Mutations at the interface between a minibinder and a Small auxin-up RNA protein

Target, a Small auxin-up RNA protein from Pentapetalae, or possibly one domain of it: MGAFRLQTLVANAKQLIKHNNKHQRDVPKGHLAVYVGEIQRKRFVVPLSYLNQPLFQDLLRRSEEEYGFNHPMGGLTIPCCEEAFVRLTSQLHVS

Starting minibinder, 63 residues: PPSLDERIEIAEKKIMKYLEENPDVKKFEAEEIINLMLSLSKKTKDKKLVLFIFNFIYQLIQQ

Predicted structure:
């Protein structure tokens, strides 16, 4: 049974963890999810290696400038439209 | 208040400590994370961006 208080603390911790993890849910190993467009927030799954790519870093710089680390909805939001994101990141896919 | 360089070092140390204490980080290989941080430190001159990415990496590995 454990202490009644202990079960409440575990339940609260599980709820907090679940809330923080929703943005990376169902993301394959070695990948991360990002949200594109301030209003639409379309979800894209990209490889971790994109964090080291200059073109993607330009997008991250925009995100940091607009939102800092703490976007109100959570997760990583990139303030560009979906078409621009697809166009820019397709260049990273070429090789 | 800590400098930008000090904040980057703190973030790096948090990541390294987490990887050392949690060898079963299932979402990512520890080596992949370490190589990414090394590359960012050497190649990326925008230190605000480096700090942003390191803080993001720290959140990623805890998920």
């Amino acid at each position: 049974m454990g202490a009644f208080r202990l079960q409440t603390l575990v339940a609260n911790a599980k709820q907090l963890i679940k809330h923080n993890n929703k943005h990376q849910r169902d993301v394959p190993k070695g990948h991360l999810a990002v949200y594109v467009g301030e209003i639409q927030r379309k979800r894209f799954v990209v490889p971790l290696s994109y964090l080291n790519q200059p073109l993607f870093q330009d997008l991250l710089r925009r995100s940091e400038e607009e939102y800092g680390f703490n976007h109100p909805m959570g997760g990583l939001t990139i303030p560009c439209c979906e078409e621009a994101f697809v166009r820019l990141t397709s260049q990273l896919h070429v090789s | 208040p800590p400098s930008l360089d000090e904040r980057i070092e703190i973030a790096e140390k948090k990541i390294m400590k987490y990887l050392e204490e949690n060898p079963d980080v299932k979402k990512f290989e520890a080596e992949e994370i370490i190589n990414l941080m090394l590359s960012l430190s050497k190649k990326t001159k925008d230190k605000k961006l480096v700090l942003f990415i390191f803080n993001f990496i720290y959140q990623l590995i805890q998920q």

The site combines a hydrophobic surface (target L32, L48, L51, L60, F69 and L76) with polar residues such as Q24, N52, Q57 and R61. Binder helices 2 and 3 cover the hydrophobic surface, while the binder loop K27 to E29 meets target K29 to H31. All structures and binding outcomes here are computed, and none has been checked by experiment. Each mutant is compared with the parent sequence, the best design up to that point.

(1) E29T is a much poorer predicted binder. In the parent, loop residue E29 lies against target K29 and forms a salt bridge with it. Threonine is short and uncharged, so loss of that pairing is a plausible cause, although the mutant cannot be placed reliably on the target.

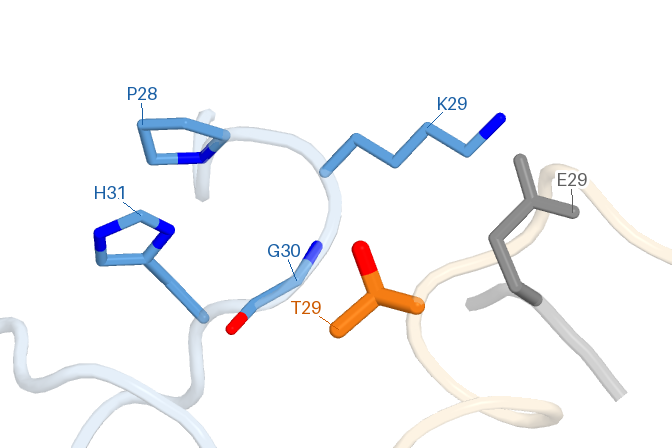
E29T overlaid on the parent pose near target K29 and G30, with the old side chain gray, the new one orange and target residues blue. Only one of the repeated predictions is pictured each time, with dashes for its possible hydrogen bonds; some don't hold up in repeat predictions, and the text doesn't count them.

(2) E32Q, in helix 2, comes out far behind in the prediction. Binder E32 rests against target L48, and glutamine keeps its shape while removing its charge. The mutant's binding mode is uncertain, and the parent's contact with a leucine does not explain why charge should matter.

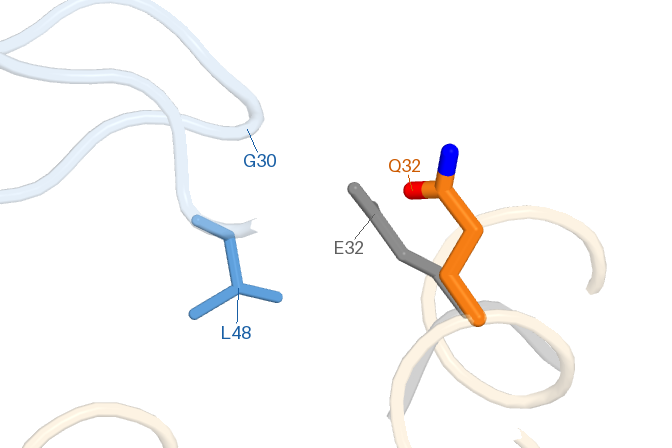
E32Q overlaid on the parent pose beside target G30 and L48.

(3) With F28M, predicted binding is greatly reduced. The ring of binder F28 sits against target G30, H31 and L48. No dependable complex emerges with methionine, which suggests that a flexible hydrophobic chain cannot replace the flat, rigid ring.

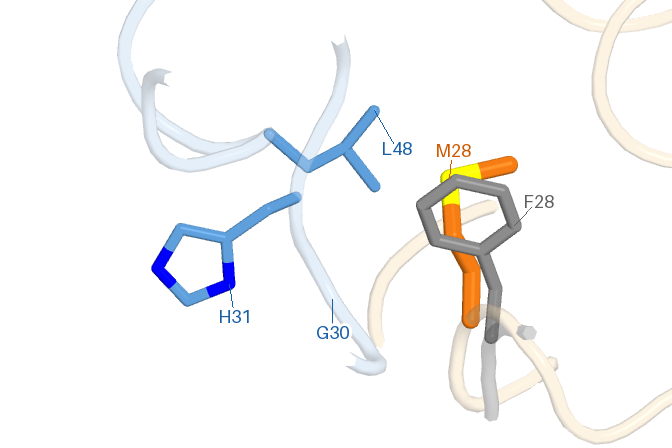
F28M on the parent pose, with target G30, H31 and L48.

(4) The helix 3 double mutant I53T and L60W is predicted to bind far worse. Binder I53 contacts target L51 and L60, and binder L60 contacts target L32. Threonine brings a hydroxyl to a nonpolar contact and tryptophan adds bulk. Either could be responsible, and the mutant's placement is unresolved.

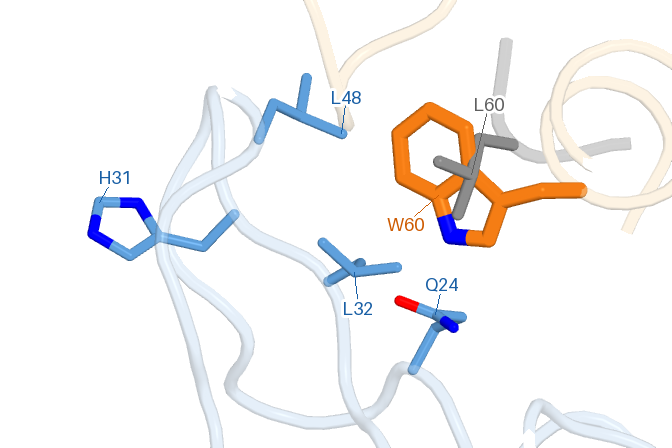
L60W with target Q24, H31, L32 and L48.

(5) F28A combined with E32Q is expected to be a much weaker binder. Both original residues touch target L48, and alanine also removes the ring that meets target G30 and H31. The mutant has no reliable bound model. Because E32Q alone is already costly, the effect of F28A cannot be separated.

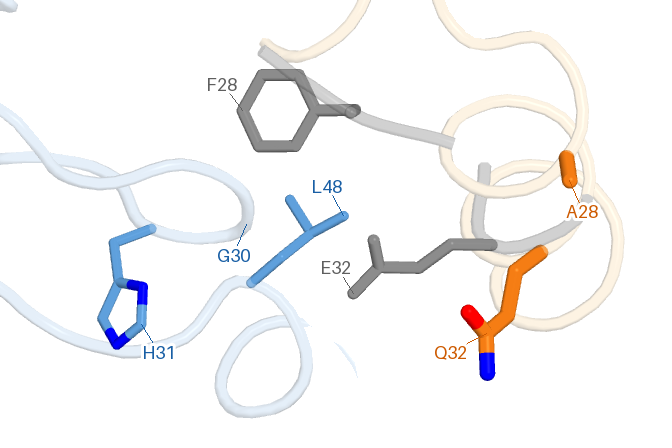
F28A and E32Q on the parent pose, near target G30, H31 and L48.

(6) Q63L, at the binder's C-terminus, sharply reduces predicted binding. Q63 lies against target Q24, whereas the leucine mutant finds no well-defined position on the target. An amide may suit this polar edge better than a hydrocarbon, though the contact hardly explains so large an effect.

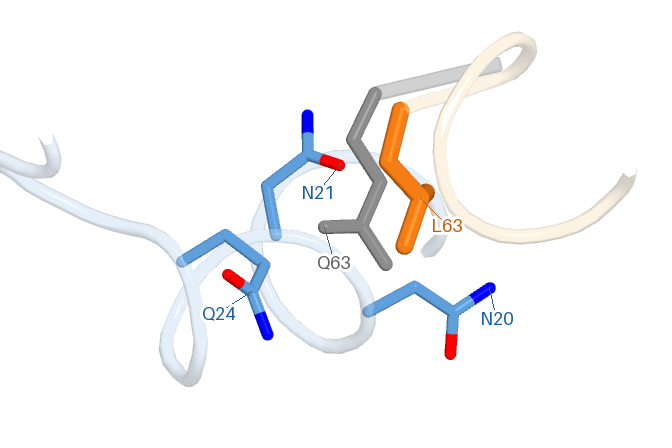
Q63L overlaid on the parent pose beside target N20, N21 and Q24.

(7) K27R is a better predicted binder. Binder K27 makes a backbone-to-backbone hydrogen bond with target G30. Arginine retains it and adds hydrogen bonds to target Q24 and the backbone of target H31, probably because its guanidinium group reaches farther and offers more donors. K27R is carried into the parent sequence.

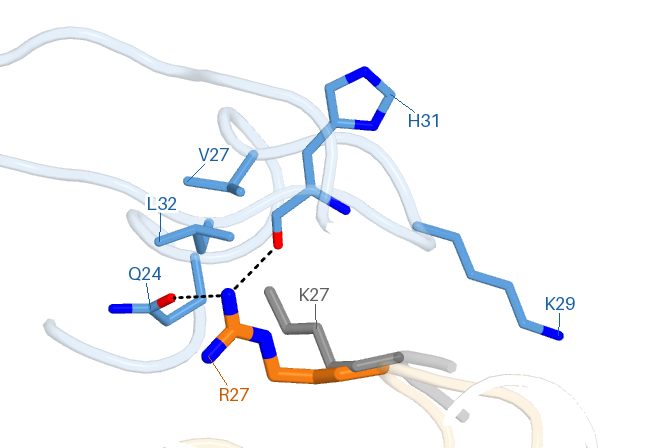
K27R among target Q24, V27, K29, H31 and L32.

(8) L60E comes out ahead in the prediction. Binder L60 rests on target L32, while the glutamate only grazes target H23, Q24 and L32. Elsewhere, binder R27 now lies closely against target Q24. The gain may reflect a better match to this polar edge or a better seated arginine. The parent sequence now carries K27R and L60E.

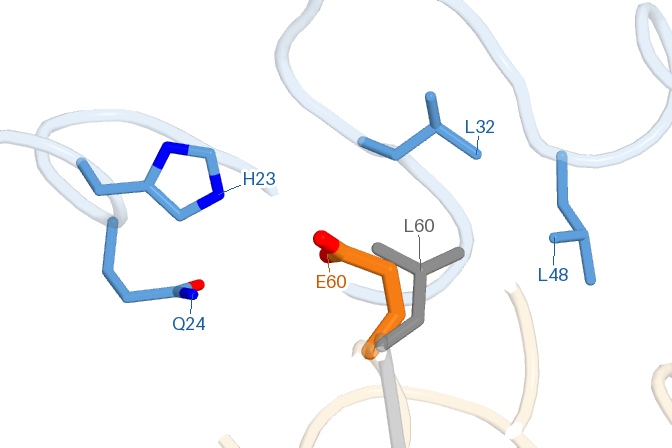
L60E with target H23, Q24, L32 and L48.

(9) With L40I and K43M together in helix 2, predicted binding is improved. Binder L40 only skims target L51, N52 and Q57, whereas isoleucine fits against L51 and N52. Binder I53 also gains contact with target Q57, and binder I57 with target L51. Position 43 has no consistent target contact before or after. Closer packing around I40 is the likelier explanation, but neither mutation is tested alone. Both join the parent sequence.

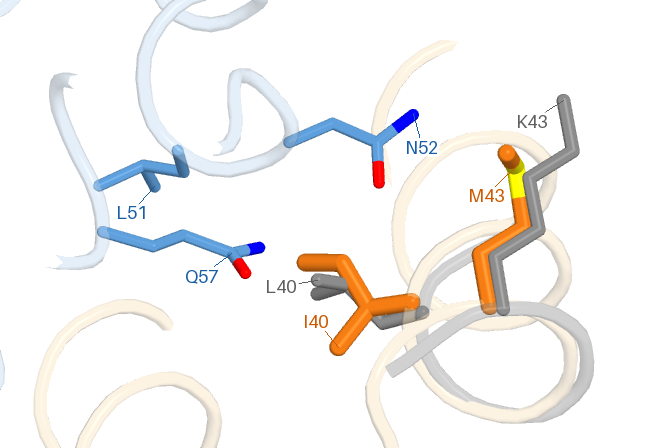
L40I and K43M, shown with target L51, N52 and Q57.

(10) R27N is predicted to bind much worse. Asparagine keeps the backbone hydrogen bond to target G30, but the interactions with target Q24 and the H31 backbone disappear, and the binder shifts. Although asparagine can donate hydrogen bonds, it appears too short to reach these partners.

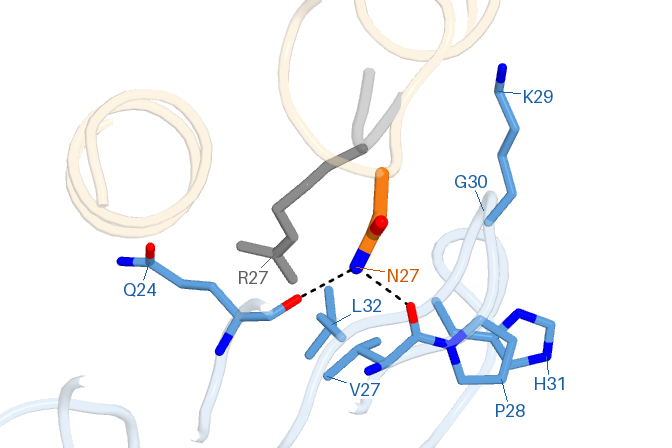
R27N beside target Q24 and the segment from V27 to L32.

(11) F28L falls far behind the parent in the prediction. Leucine still touches target G30 and L48, as phenylalanine does in this parent. However, binder R27 loses its hydrogen bond and packing with target Q24, and binder I33 loses target L48. Together with F28M, this suggests that the ring helps position its neighbors.

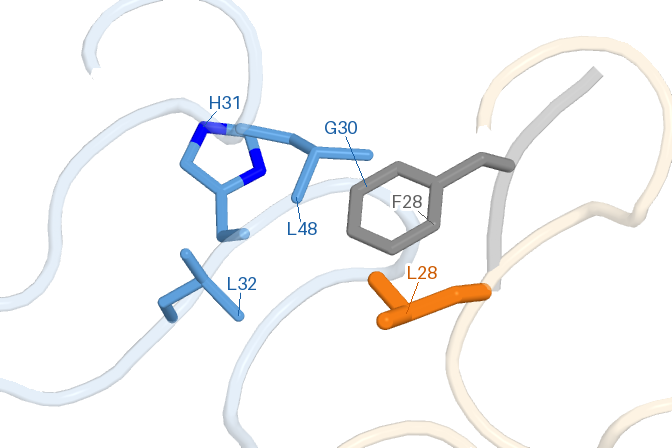
F28L with target G30, H31, L32 and L48.

(12) The helix 3 pair K48R and F56I gives a much poorer predicted binder. Binder K48 has only glancing contact with target E64 and F69, and arginine forms a salt bridge with E64. Binder F56 spans target L32, L51 and L76, but isoleucine reaches only L76. The binder shifts, bringing its N55 against target F69 while its R27 and I33 lose target Q24 and L48, respectively. Loss of the ring probably outweighs the new salt bridge, although the mutations are not separated.

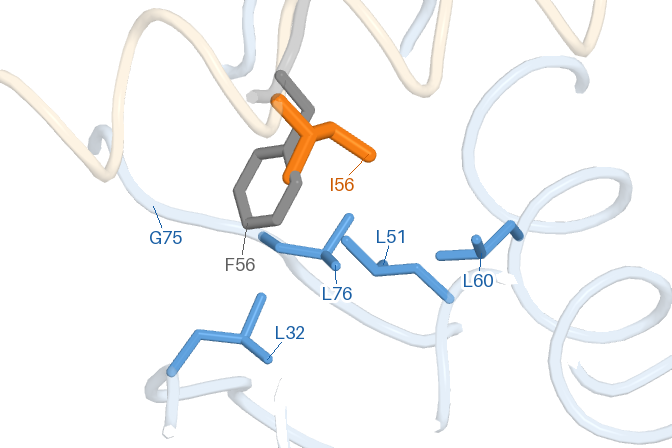
F56I among target L32, L51, L60, G75 and L76.

(13) L36A is expected to be a far weaker binder. From helix 2, L36 reaches target L48, L51 and N52, while alanine merely brushes L48 and N52. Binder R27 also loses its hold on target Q24, and the parent's hydrogen bond from binder E60 to target H23 disappears. A gap at position 36 may therefore loosen other parts of the interface.

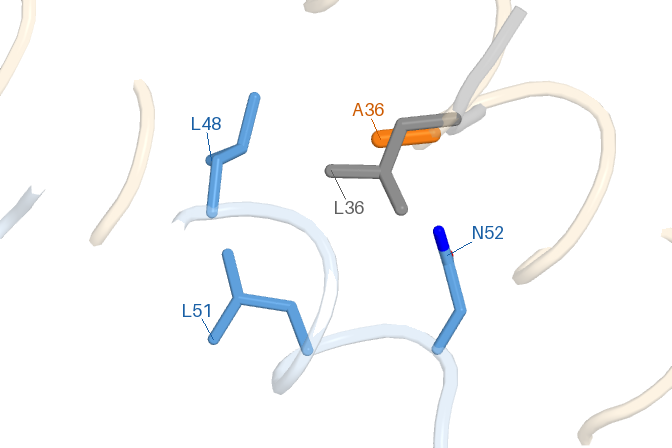
L36A facing target L48, L51 and N52.

(14) For R7V with F28S, predicted binding is greatly reduced. Binder R7, in helix 1, is only marginally in contact with target F69, while binder F28 lies against target G30 and L48. No trustworthy arrangement is found for the mutant. The earlier mutations at position 28 point to the small, polar serine, but R7V may contribute.

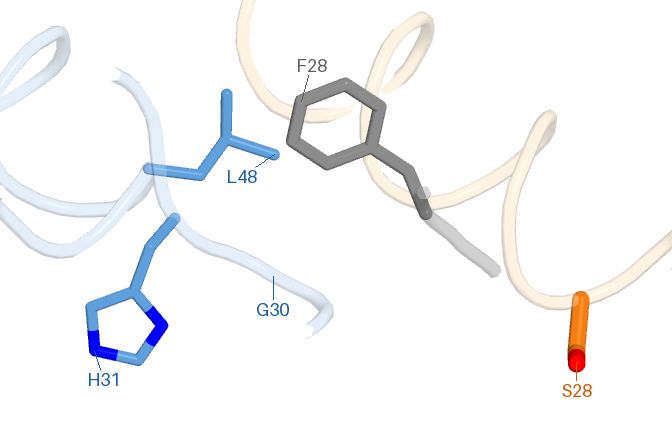
F28S on the parent pose, near target G30, H31 and L48.

(15) I53A with F56Y is predicted to bind far worse. Binder I53 contacts target L51, Q57 and L60, and binder F56 contacts target L32, L51 and L76. Alanine could leave a cavity, and tyrosine could bury a hydroxyl among leucines. The modelled complex is too uncertain to distinguish these explanations.

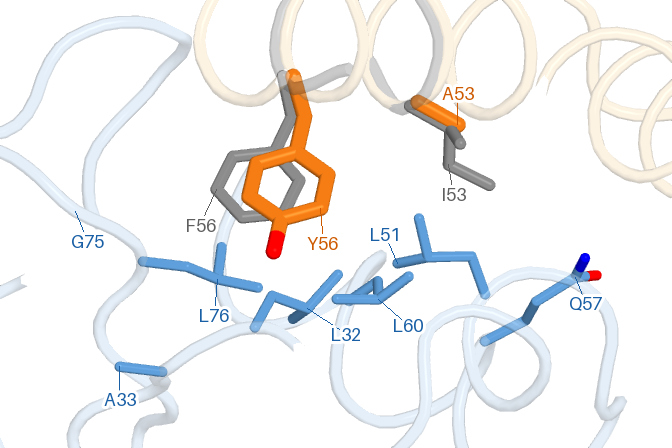
I53A and F56Y on the parent pose, with target L32, L51, Q57, L60 and L76.

(16) K26D is a poorer predicted binder. Lysine and aspartate at this loop position both make only slight contact with target K29, and no salt bridge appears. Binder R27 loses its packing against target Q24, and binder E60 its hydrogen bond to target H23, so the charge reversal may act indirectly.

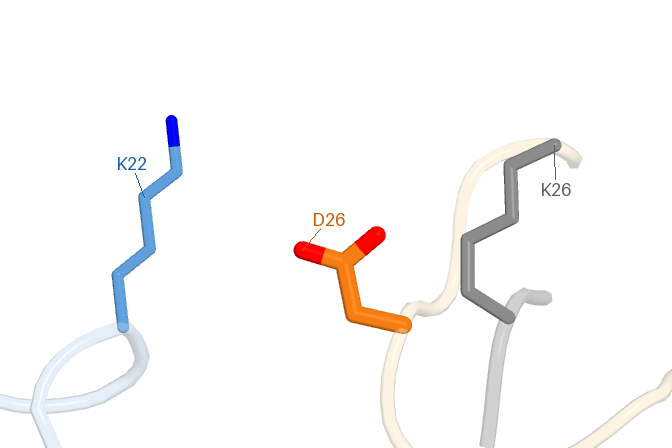
K26D shown with target K22.

The best design is mutant 9, which carries K27R, L40I, K43M and L60E. It is a much better predicted binder than the starting design, and its interface is modelled with confidence.

Final sequence: PPSLDERIEIAEKKIMKYLEENPDVKRFEAEEIINLMLSISKMTKDKKLVLFIFNFIYQEIQQ

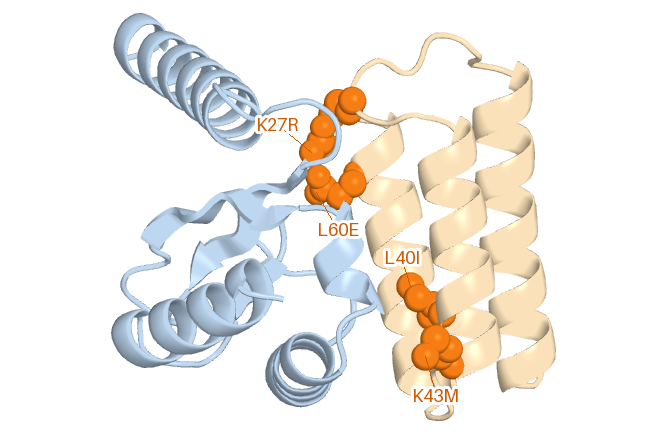
The final complex, with the target pale blue, the binder pale orange and the side chains changed by K27R, L40I, K43M and L60E as orange spheres.

The predictions favor large nonpolar side chains over the target's leucine-rich surface. Binder L36 and I40 serve target L51 and its neighbors from helix 2, while binder I53 and F56 do so from helix 3, beside the untested L49 and F52. In the binder loop, they favor arginine at 27 to reach target Q24 and the H31 backbone, phenylalanine at 28 against target G30 and L48, and glutamate at 29 opposite target K29. Glutamate is also preferred at binder positions 32 and 60, and glutamine at 63. Binder S39, T44 and D46 supply polar links to target N52, Q57 and R61, although no mutant probes them.

The predictions disfavor shortening binder residues 27 or 36, replacing the ring at 28, neutralizing 29 or 32, and placing aspartate at 26 or leucine at 63. Changes to I53 and F56 also appear unfavorable, but that evidence comes only from double mutants.